Target, 6-pyruvoyl tetrahydrobiopterin synthase from Dictyostelium discoideum: MSRTVILTRREVFSSSHRLYSDKLSLEENKKIYGKCINSHGHNYVLEVSIKGAVKEDIGMFMNITELKEILKEKVMDKLDHKNLENDVPELKGIVTTTENLSIFIWDQLFPSLKDFLYEVKILETENNFVVYRGE

Starting antibody Fv: VH: QVQLVQSGAEVKKPGASVKVSCKGSGYTFANYAVHWVRQAPGQRLEWIGEIYPKTDDKKYNQKFKGRVTLTVDISASTAYMELSSLRSEDTAVYYCARIPHIKPNDIWGQGTLVTVSS VL: DVVMTQSPLSLPVTPGEPASISCRSSQSLAELSFVSSLNWYLQKPGQSPQLLIYGISNRASGVPDRFSGSGSGTDFTLKISRVEAEDVGVYYCMQLGLDSYTFGQGTKVEIK

The predicted pose of the binder on its target:
Amino acid sequence: MSRTVILTRREVFSSSHRLYSDKLSLEENKKIYGKCINSHGHNYVLEVSIKGAVKEDIGMFMNITELKEILKEKVMDKLDHKNLENDVPELKGIVTTTENLSIFIWDQLFPSLKDFLYEVKILETENNFVVYRGE
Amino acid sequence: QVQLVQSGAEVKKPGASVKVSCKGSGYTFANYAVHWVRQAPGQRLEWIGEIYPKTDDKKYNQKFKGRVTLTVDISASTAYMELSSLRSEDTAVYYCARIPHIKPNDIWGQGTLVTVSS
Amino acid sequence: DVVMTQSPLSLPVTPGEPASISCRSSQSLAELSFVSSLNWYLQKPGQSPQLLIYGISNRASGVPDRFSGSGSGTDFTLKISRVEAEDVGVYYCMQLGLDSYTFGQGTKVEIK
């Protein structure tokens, strides 16, 4: 009976980082990551999608302010204006590729969004993005 | 094929602790919270808490906070619930479970009887 | 804390007749959080709880269409349109929340 929708909230955060694996030699890191072994930054565009039924009596799935507050606490406060290696302890030992960042954000959100969480999409640039759906 | 398998029955004296294990198979264990629920004889089901393996995020029923500790071993696909300072009122069947909010695919362990008697 | 109250607590039934179980929450689930939901379970003797209804009104896989769930706010109902002998057991509603999960007292359904 209820219709299902996907609700998406978009946020922008700015972080600095580098790509470096402690499991590889310096030469291997240089070959694989190139210039990205040096510190650099991105203005990431994050899109978080949740999926659920529209509540017929009030005409909405959820209060969008609720989603905003969850994103602020679990993602924005941890990542925005931060260096991912030095300022984010939960990322220690993780190569901060856009792929790994999408998985990290999913994991930070799942305890609050439950199985309503449908998709995490991160744009690193206008042309490059990663989509993670929890698999 | 998807299942949660729990450790066997335990008999304990008051004041002791018990640790119940719950091994998941047939799914990606770390991707889902593990819930713990108990049922004393003739009583309703009672939620104890949950743990999300990926981040070690834990939530406890306030009734048990301070006496219960939830842990996981991701490499073994196993969750643990430890209940300390046992009383006779803690005699119950203890279940582990995966409980989605909007999907039909709950998984419940077979239950572990914990008996607390002098 | 959200308290779930079921009625009746005992429900003797005649096969072929309808049955109805009520579950009331102490707080509106819609007002608590968007993640708040309600499930119905059947627990047969010696078994783990078995999911019947999730998300207030959705039947779980393999559950016969004689079972239906409804409700909103604080009032929720499980209906069995025609009770069969295999439907005996204890029925529980459960509130699912952000930080808490609460069961009703249970309703024992048995053949009279």

Binder residues carry the prefix H: (heavy) or L: (light), target residues carry none, and numbering is sequential along each chain. All complexes are modeled, and the outcomes drawn from them are predictions, not measurements.

The site centers on a helical stretch, D107 to L113, and the following loop, K114 to F116. Initially, CDR-H2 lies against D107, F110 and P111 and pairs H:E50 with K114, while the CDR-H3 backbone hydrogen-bonds to D115. In CDR-L1, L:F34 occupies a largely hydrophobic patch that includes M62, I70, L113 and F116.

Design 1, L:F34->K/L:V35->M, has far lower predicted affinity than the start. The lysine leaves I70, L113 and F116 for a position near I58, M60 and N63, while the methionine keeps L113 and F116 but loses K114. Trading an aromatic ring for a charge in a nonpolar patch is a plausible cause, although neither substitution is tested alone.

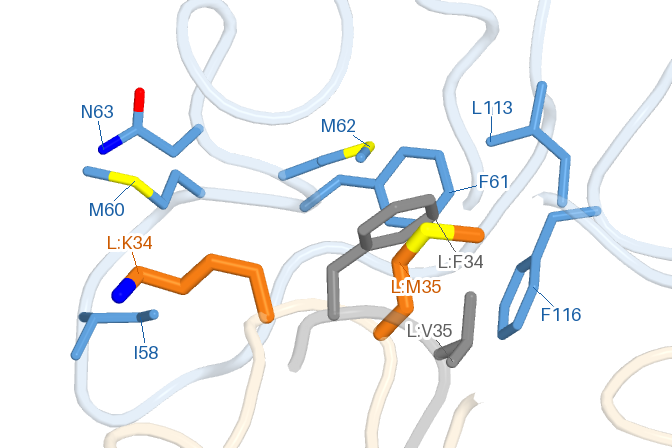
L:F34->K/L:V35->M near M62, L113 and F116, with old side chains gray, new ones orange and target residues blue. Dashes in these pictures mark polar contacts in a single prediction; the description keeps to bonds found in a majority of the models.

Design 2, H:H101->N/H:I102->T/L:L98->E, ranks lower than the start. Both CDR-H3 positions keep their partners, and the threonine adds hydrogen bonding to D115, though H:K103 loses its backbone bond there. In CDR-L3, the glutamate gives up leucine's contact with S112 and approaches the similarly charged E66. These costs may outweigh the new bonds.

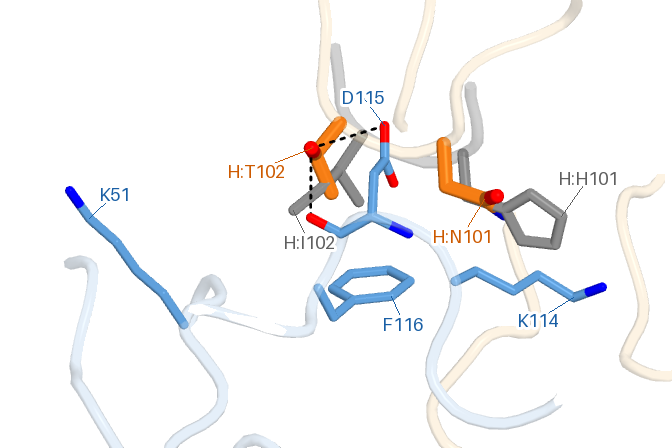
H:H101->N/H:I102->T beside K114, D115 and F116.

With H:H101->S/L:V35->P/L:G97->A in design 3, predicted affinity falls sharply. The serine hydrogen-bonds to D115 but no longer rests against K114, and the alanine makes no lasting contact. The proline exchanges L113 and K114 for F61 and M62, while neighboring L:F34 loses M62 and L113, suggesting that proline's constrained backbone reshapes CDR-L1.

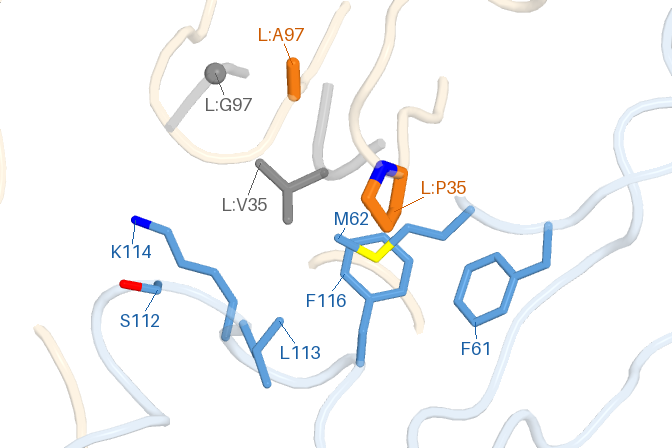
L:V35->P/L:G97->A with F61, M62, L113, K114 and F116.

Design 4, H:A33->L/H:D57->E/H:H101->N/H:I102->T, ranks slightly higher than the start and becomes the running best. In CDR-H1, leucine reaches F110 and K114, where alanine had no stable contact. The longer acid in CDR-H2 forms a salt bridge with K74 while staying against P111, and the threonine adds a hydrogen bond to D115. Any of these could contribute, perhaps offset by H:K103 letting go of D115.

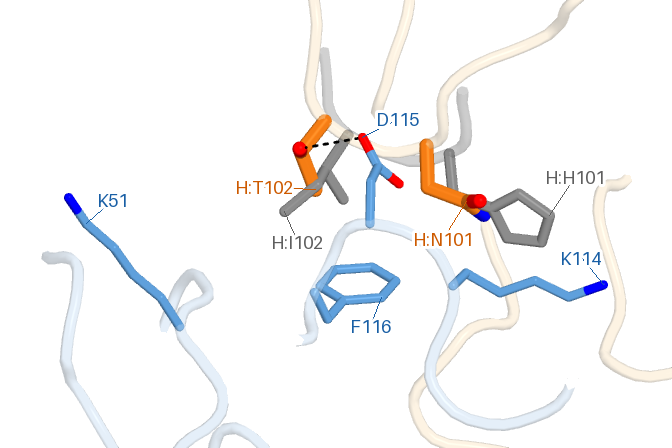
H:H101->N/H:I102->T alongside K51, K114, D115 and F116.

Design 5, H:E57->D/H:N101->Y/H:T102->V, leaves predicted affinity about unchanged and is not kept. The K74 salt bridge and threonine's side-chain bond to D115 disappear, but tyrosine and valine preserve the packing and backbone bonds along the target loop. CDR-H3 thus appears to accept quite different side chains here.

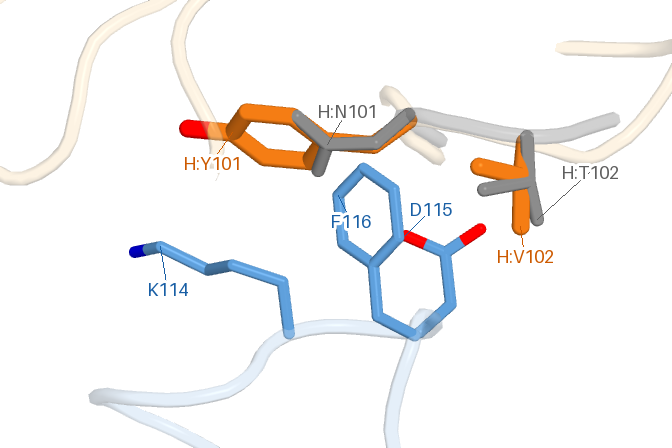
H:N101->Y/H:T102->V against K114, D115 and F116.

Design 6, H:D106->N/L:V35->A, ranks level with design 4, which remains the running best. Neither residue at H:106, in CDR-H3, engages the target consistently. Alanine at L:35 still meets F116, so valine's extra methyl groups seem to add little.

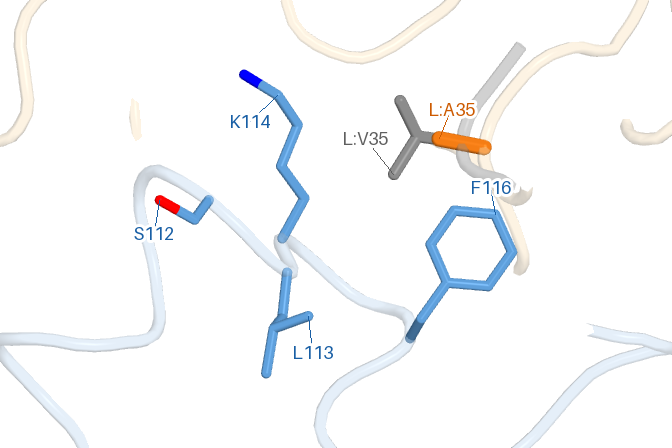
L:V35->A and the target segment from S112 to F116.

For design 7, H:N31->D/H:L33->M/H:Y52->F/L:F34->V, predicted affinity holds steady, and nothing is carried forward. H:31 stays peripheral, and the methionine adds contact with P111. Without its hydroxyl, H:52 loses the hydrogen bond to D107 but keeps its ring contacts. Valine at L:34 retains the backbone bonds to K55 and E66 yet falls short of F61, L113 and F116. These losses are either inexpensive or compensated.

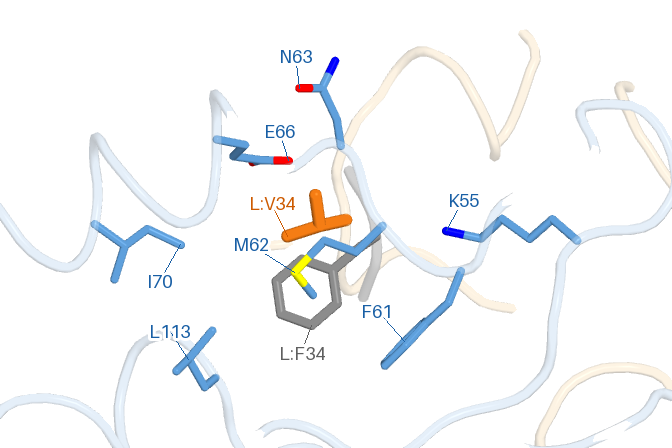
L:F34->V among K55, F61, M62, E66 and L113.

Design 8, H:E57->D/H:T102->V/L:F34->I/L:S37->T, is predicted to diminish binding relative to design 4. The heavy-chain substitutions remove side-chain bonds to K74 and D115, as was tolerated in design 5, and L:37 stays off the target. Isoleucine at L:34 loses F61, L113 and F116 and, unlike the valine of design 7, the backbone bond to K55. The accumulated losses may explain the decline.

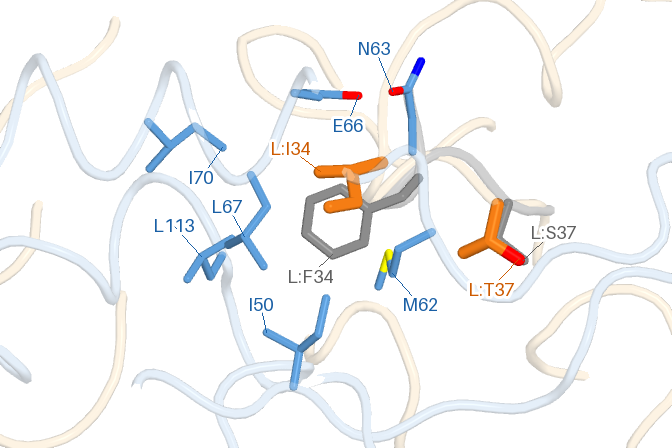
L:F34->I/L:S37->T with M62, E66, I70 and L113.

Design 9, H:N31->L/H:E50->W/L:A30->N, ranks about the same as design 4 and does not replace it. Tryptophan trades the K114 salt bridge for contact with P111, and H:K59 loses its bond to the P111 backbone. Meanwhile, the CDR-L1 asparagine hydrogen-bonds to D57 and lies against I58, possibly balancing those losses. H:31 remains at the fringe.

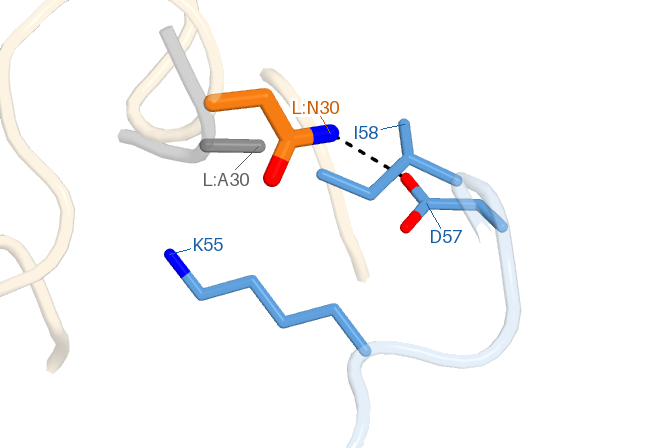
L:A30->N near target residues K55, D57 and I58.

With H:K54->H/L:L98->E, predicted affinity rises, making design 10 the running best. The CDR-H2 histidine stays against D107 without lysine's salt bridge. The glutamate keeps contact with S112, hydrogen-bonds to it, and adds a backbone bond to K114. The same substitution lost S112 in design 2, so its value may depend on the surrounding residues, and its share cannot be separated from the histidine's.

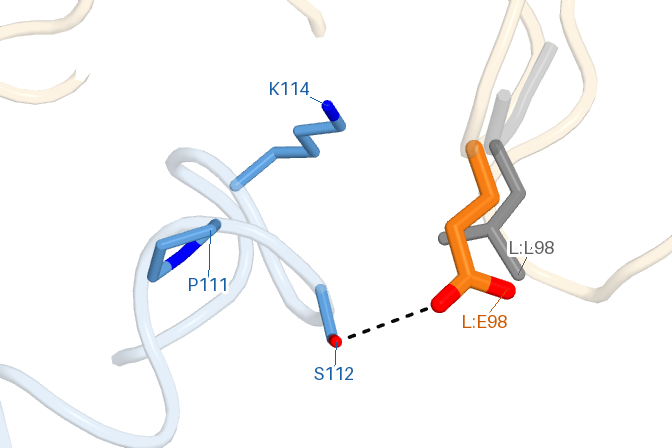
L:L98->E beside P111, S112 and K114.

Design 11, H:Y32->W/L:V35->A/L:D99->N, is predicted to boost binding slightly over design 10 and is carried forward. In CDR-H1, tryptophan rests against D115, whereas tyrosine only grazed F110. The alanine withdraws from L113 and K114 and just brushes F116, while L:99 has no persistent partner in either form. The larger ring is the likeliest contributor, though it is not isolated.

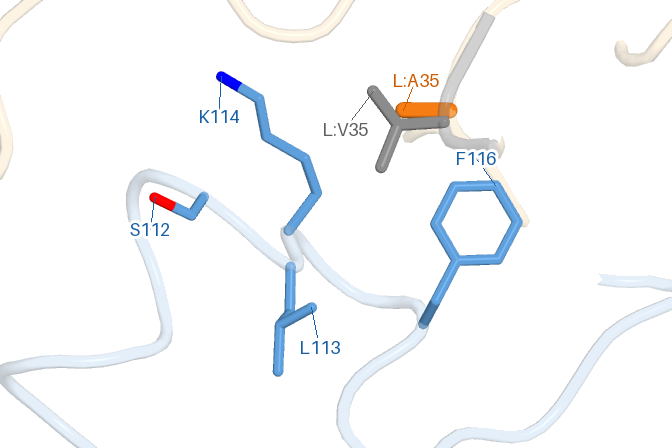
L:V35->A shown with L113, K114 and F116.

Design 12, H:N101->R/L:A35->N, roughly matches design 11 in predicted affinity and is set aside. Arginine preserves the loop contacts but brings positive charge near K114. The asparagine bonds to the S112 backbone while L:E98 loses its hold on that residue, which may amount to an even exchange.

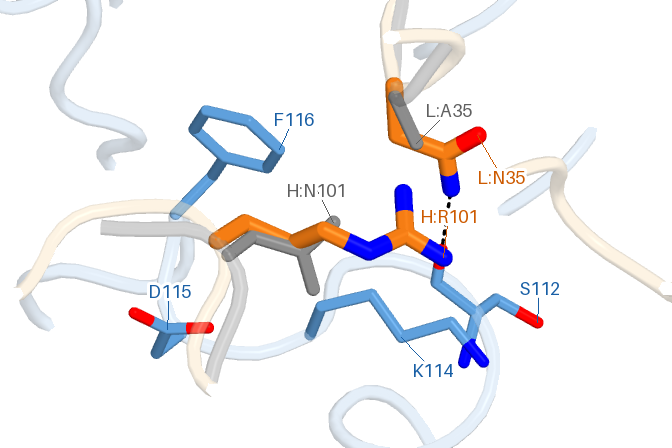
H:N101->R/L:A35->N around S112, K114, D115 and F116.

In design 13, H:H54->K/H:N101->W/L:E98->L, predicted affinity is lower than in design 11. Lysine regains the D107 salt bridge, but H:Y52 loses its bond to that residue, and leucine forfeits the hydrogen bonds to S112 and K114. Tryptophan keeps asparagine's contacts. The result fits a benefit from the pair introduced in design 10, although tryptophan's bulk could also matter.

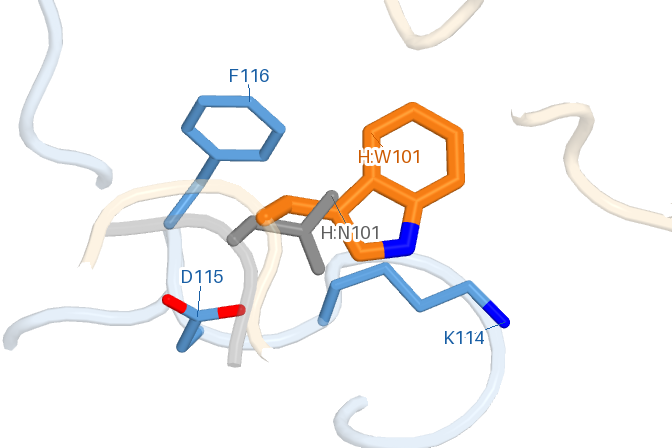
H:N101->W next to K114, D115 and F116.

Design 14, H:E50->W/H:Y52->M, ranks lower than design 11. Tryptophan again replaces the K114 salt bridge with a P111 contact, and methionine keeps F110 and P111 but leaves D107 entirely. Since design 9 tolerated this tryptophan and design 7 tolerated phenylalanine at H:52, losing the ring may be the added cost. Alternatively, the missing salt bridge may go uncompensated here.

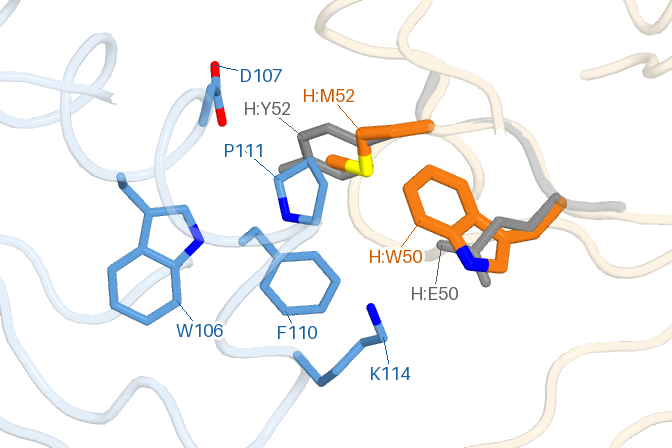
H:E50->W/H:Y52->M with D107, F110, P111 and K114.

The best overall is design 11, which combines the substitutions of designs 4, 10 and 11. It ranks far higher than the start, and its interface is modeled with confidence.

Final sequence: VH: QVQLVQSGAEVKKPGASVKVSCKGSGYTFANWLVHWVRQAPGQRLEWIGEIYPHTDEKKYNQKFKGRVTLTVDISASTAYMELSSLRSEDTAVYYCARIPNTKPNDIWGQGTLVTVSS VL: DVVMTQSPLSLPVTPGEPASISCRSSQSLAELSFASSLNWYLQKPGQSPQLLIYGISNRASGVPDRFSGSGSGTDFTLKISRVEAEDVGVYYCMQLGENSYTFGQGTKVEIK

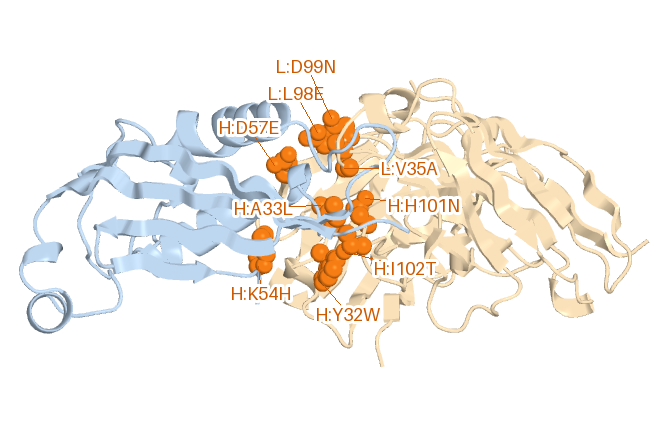
The whole final complex, with the target pale blue, the binder pale orange and side chains that differ from the start as orange spheres.

Against this target, the predictions favor a binder that covers the helix from D107 to L113, the following loop and the adjacent hydrophobic patch. On the helix, they favor an aromatic ring at H:52 across D107, F110 and P111, with leucine or methionine at H:33 reaching F110. Histidine at H:54 is favored together with a glutamate at L:98 placed to bond to S112. Glutamates at H:50 and H:57 complement K114 and K74, although each salt bridge is lost in one design without a net penalty.

Along the loop, the constant feature is backbone hydrogen bonding from H:101 and H:102 to D115. Their side chains can vary, and the best design uses asparagine and threonine, with tryptophan at H:32 also meeting D115. Phenylalanine at L:34 covers the hydrophobic patch most fully, while L:35 can be as small as alanine.

The changes to avoid, each seen only alongside others, are lysine or isoleucine at L:34, proline or methionine at L:35, and removing the H:52 ring together with the H:50 salt bridge.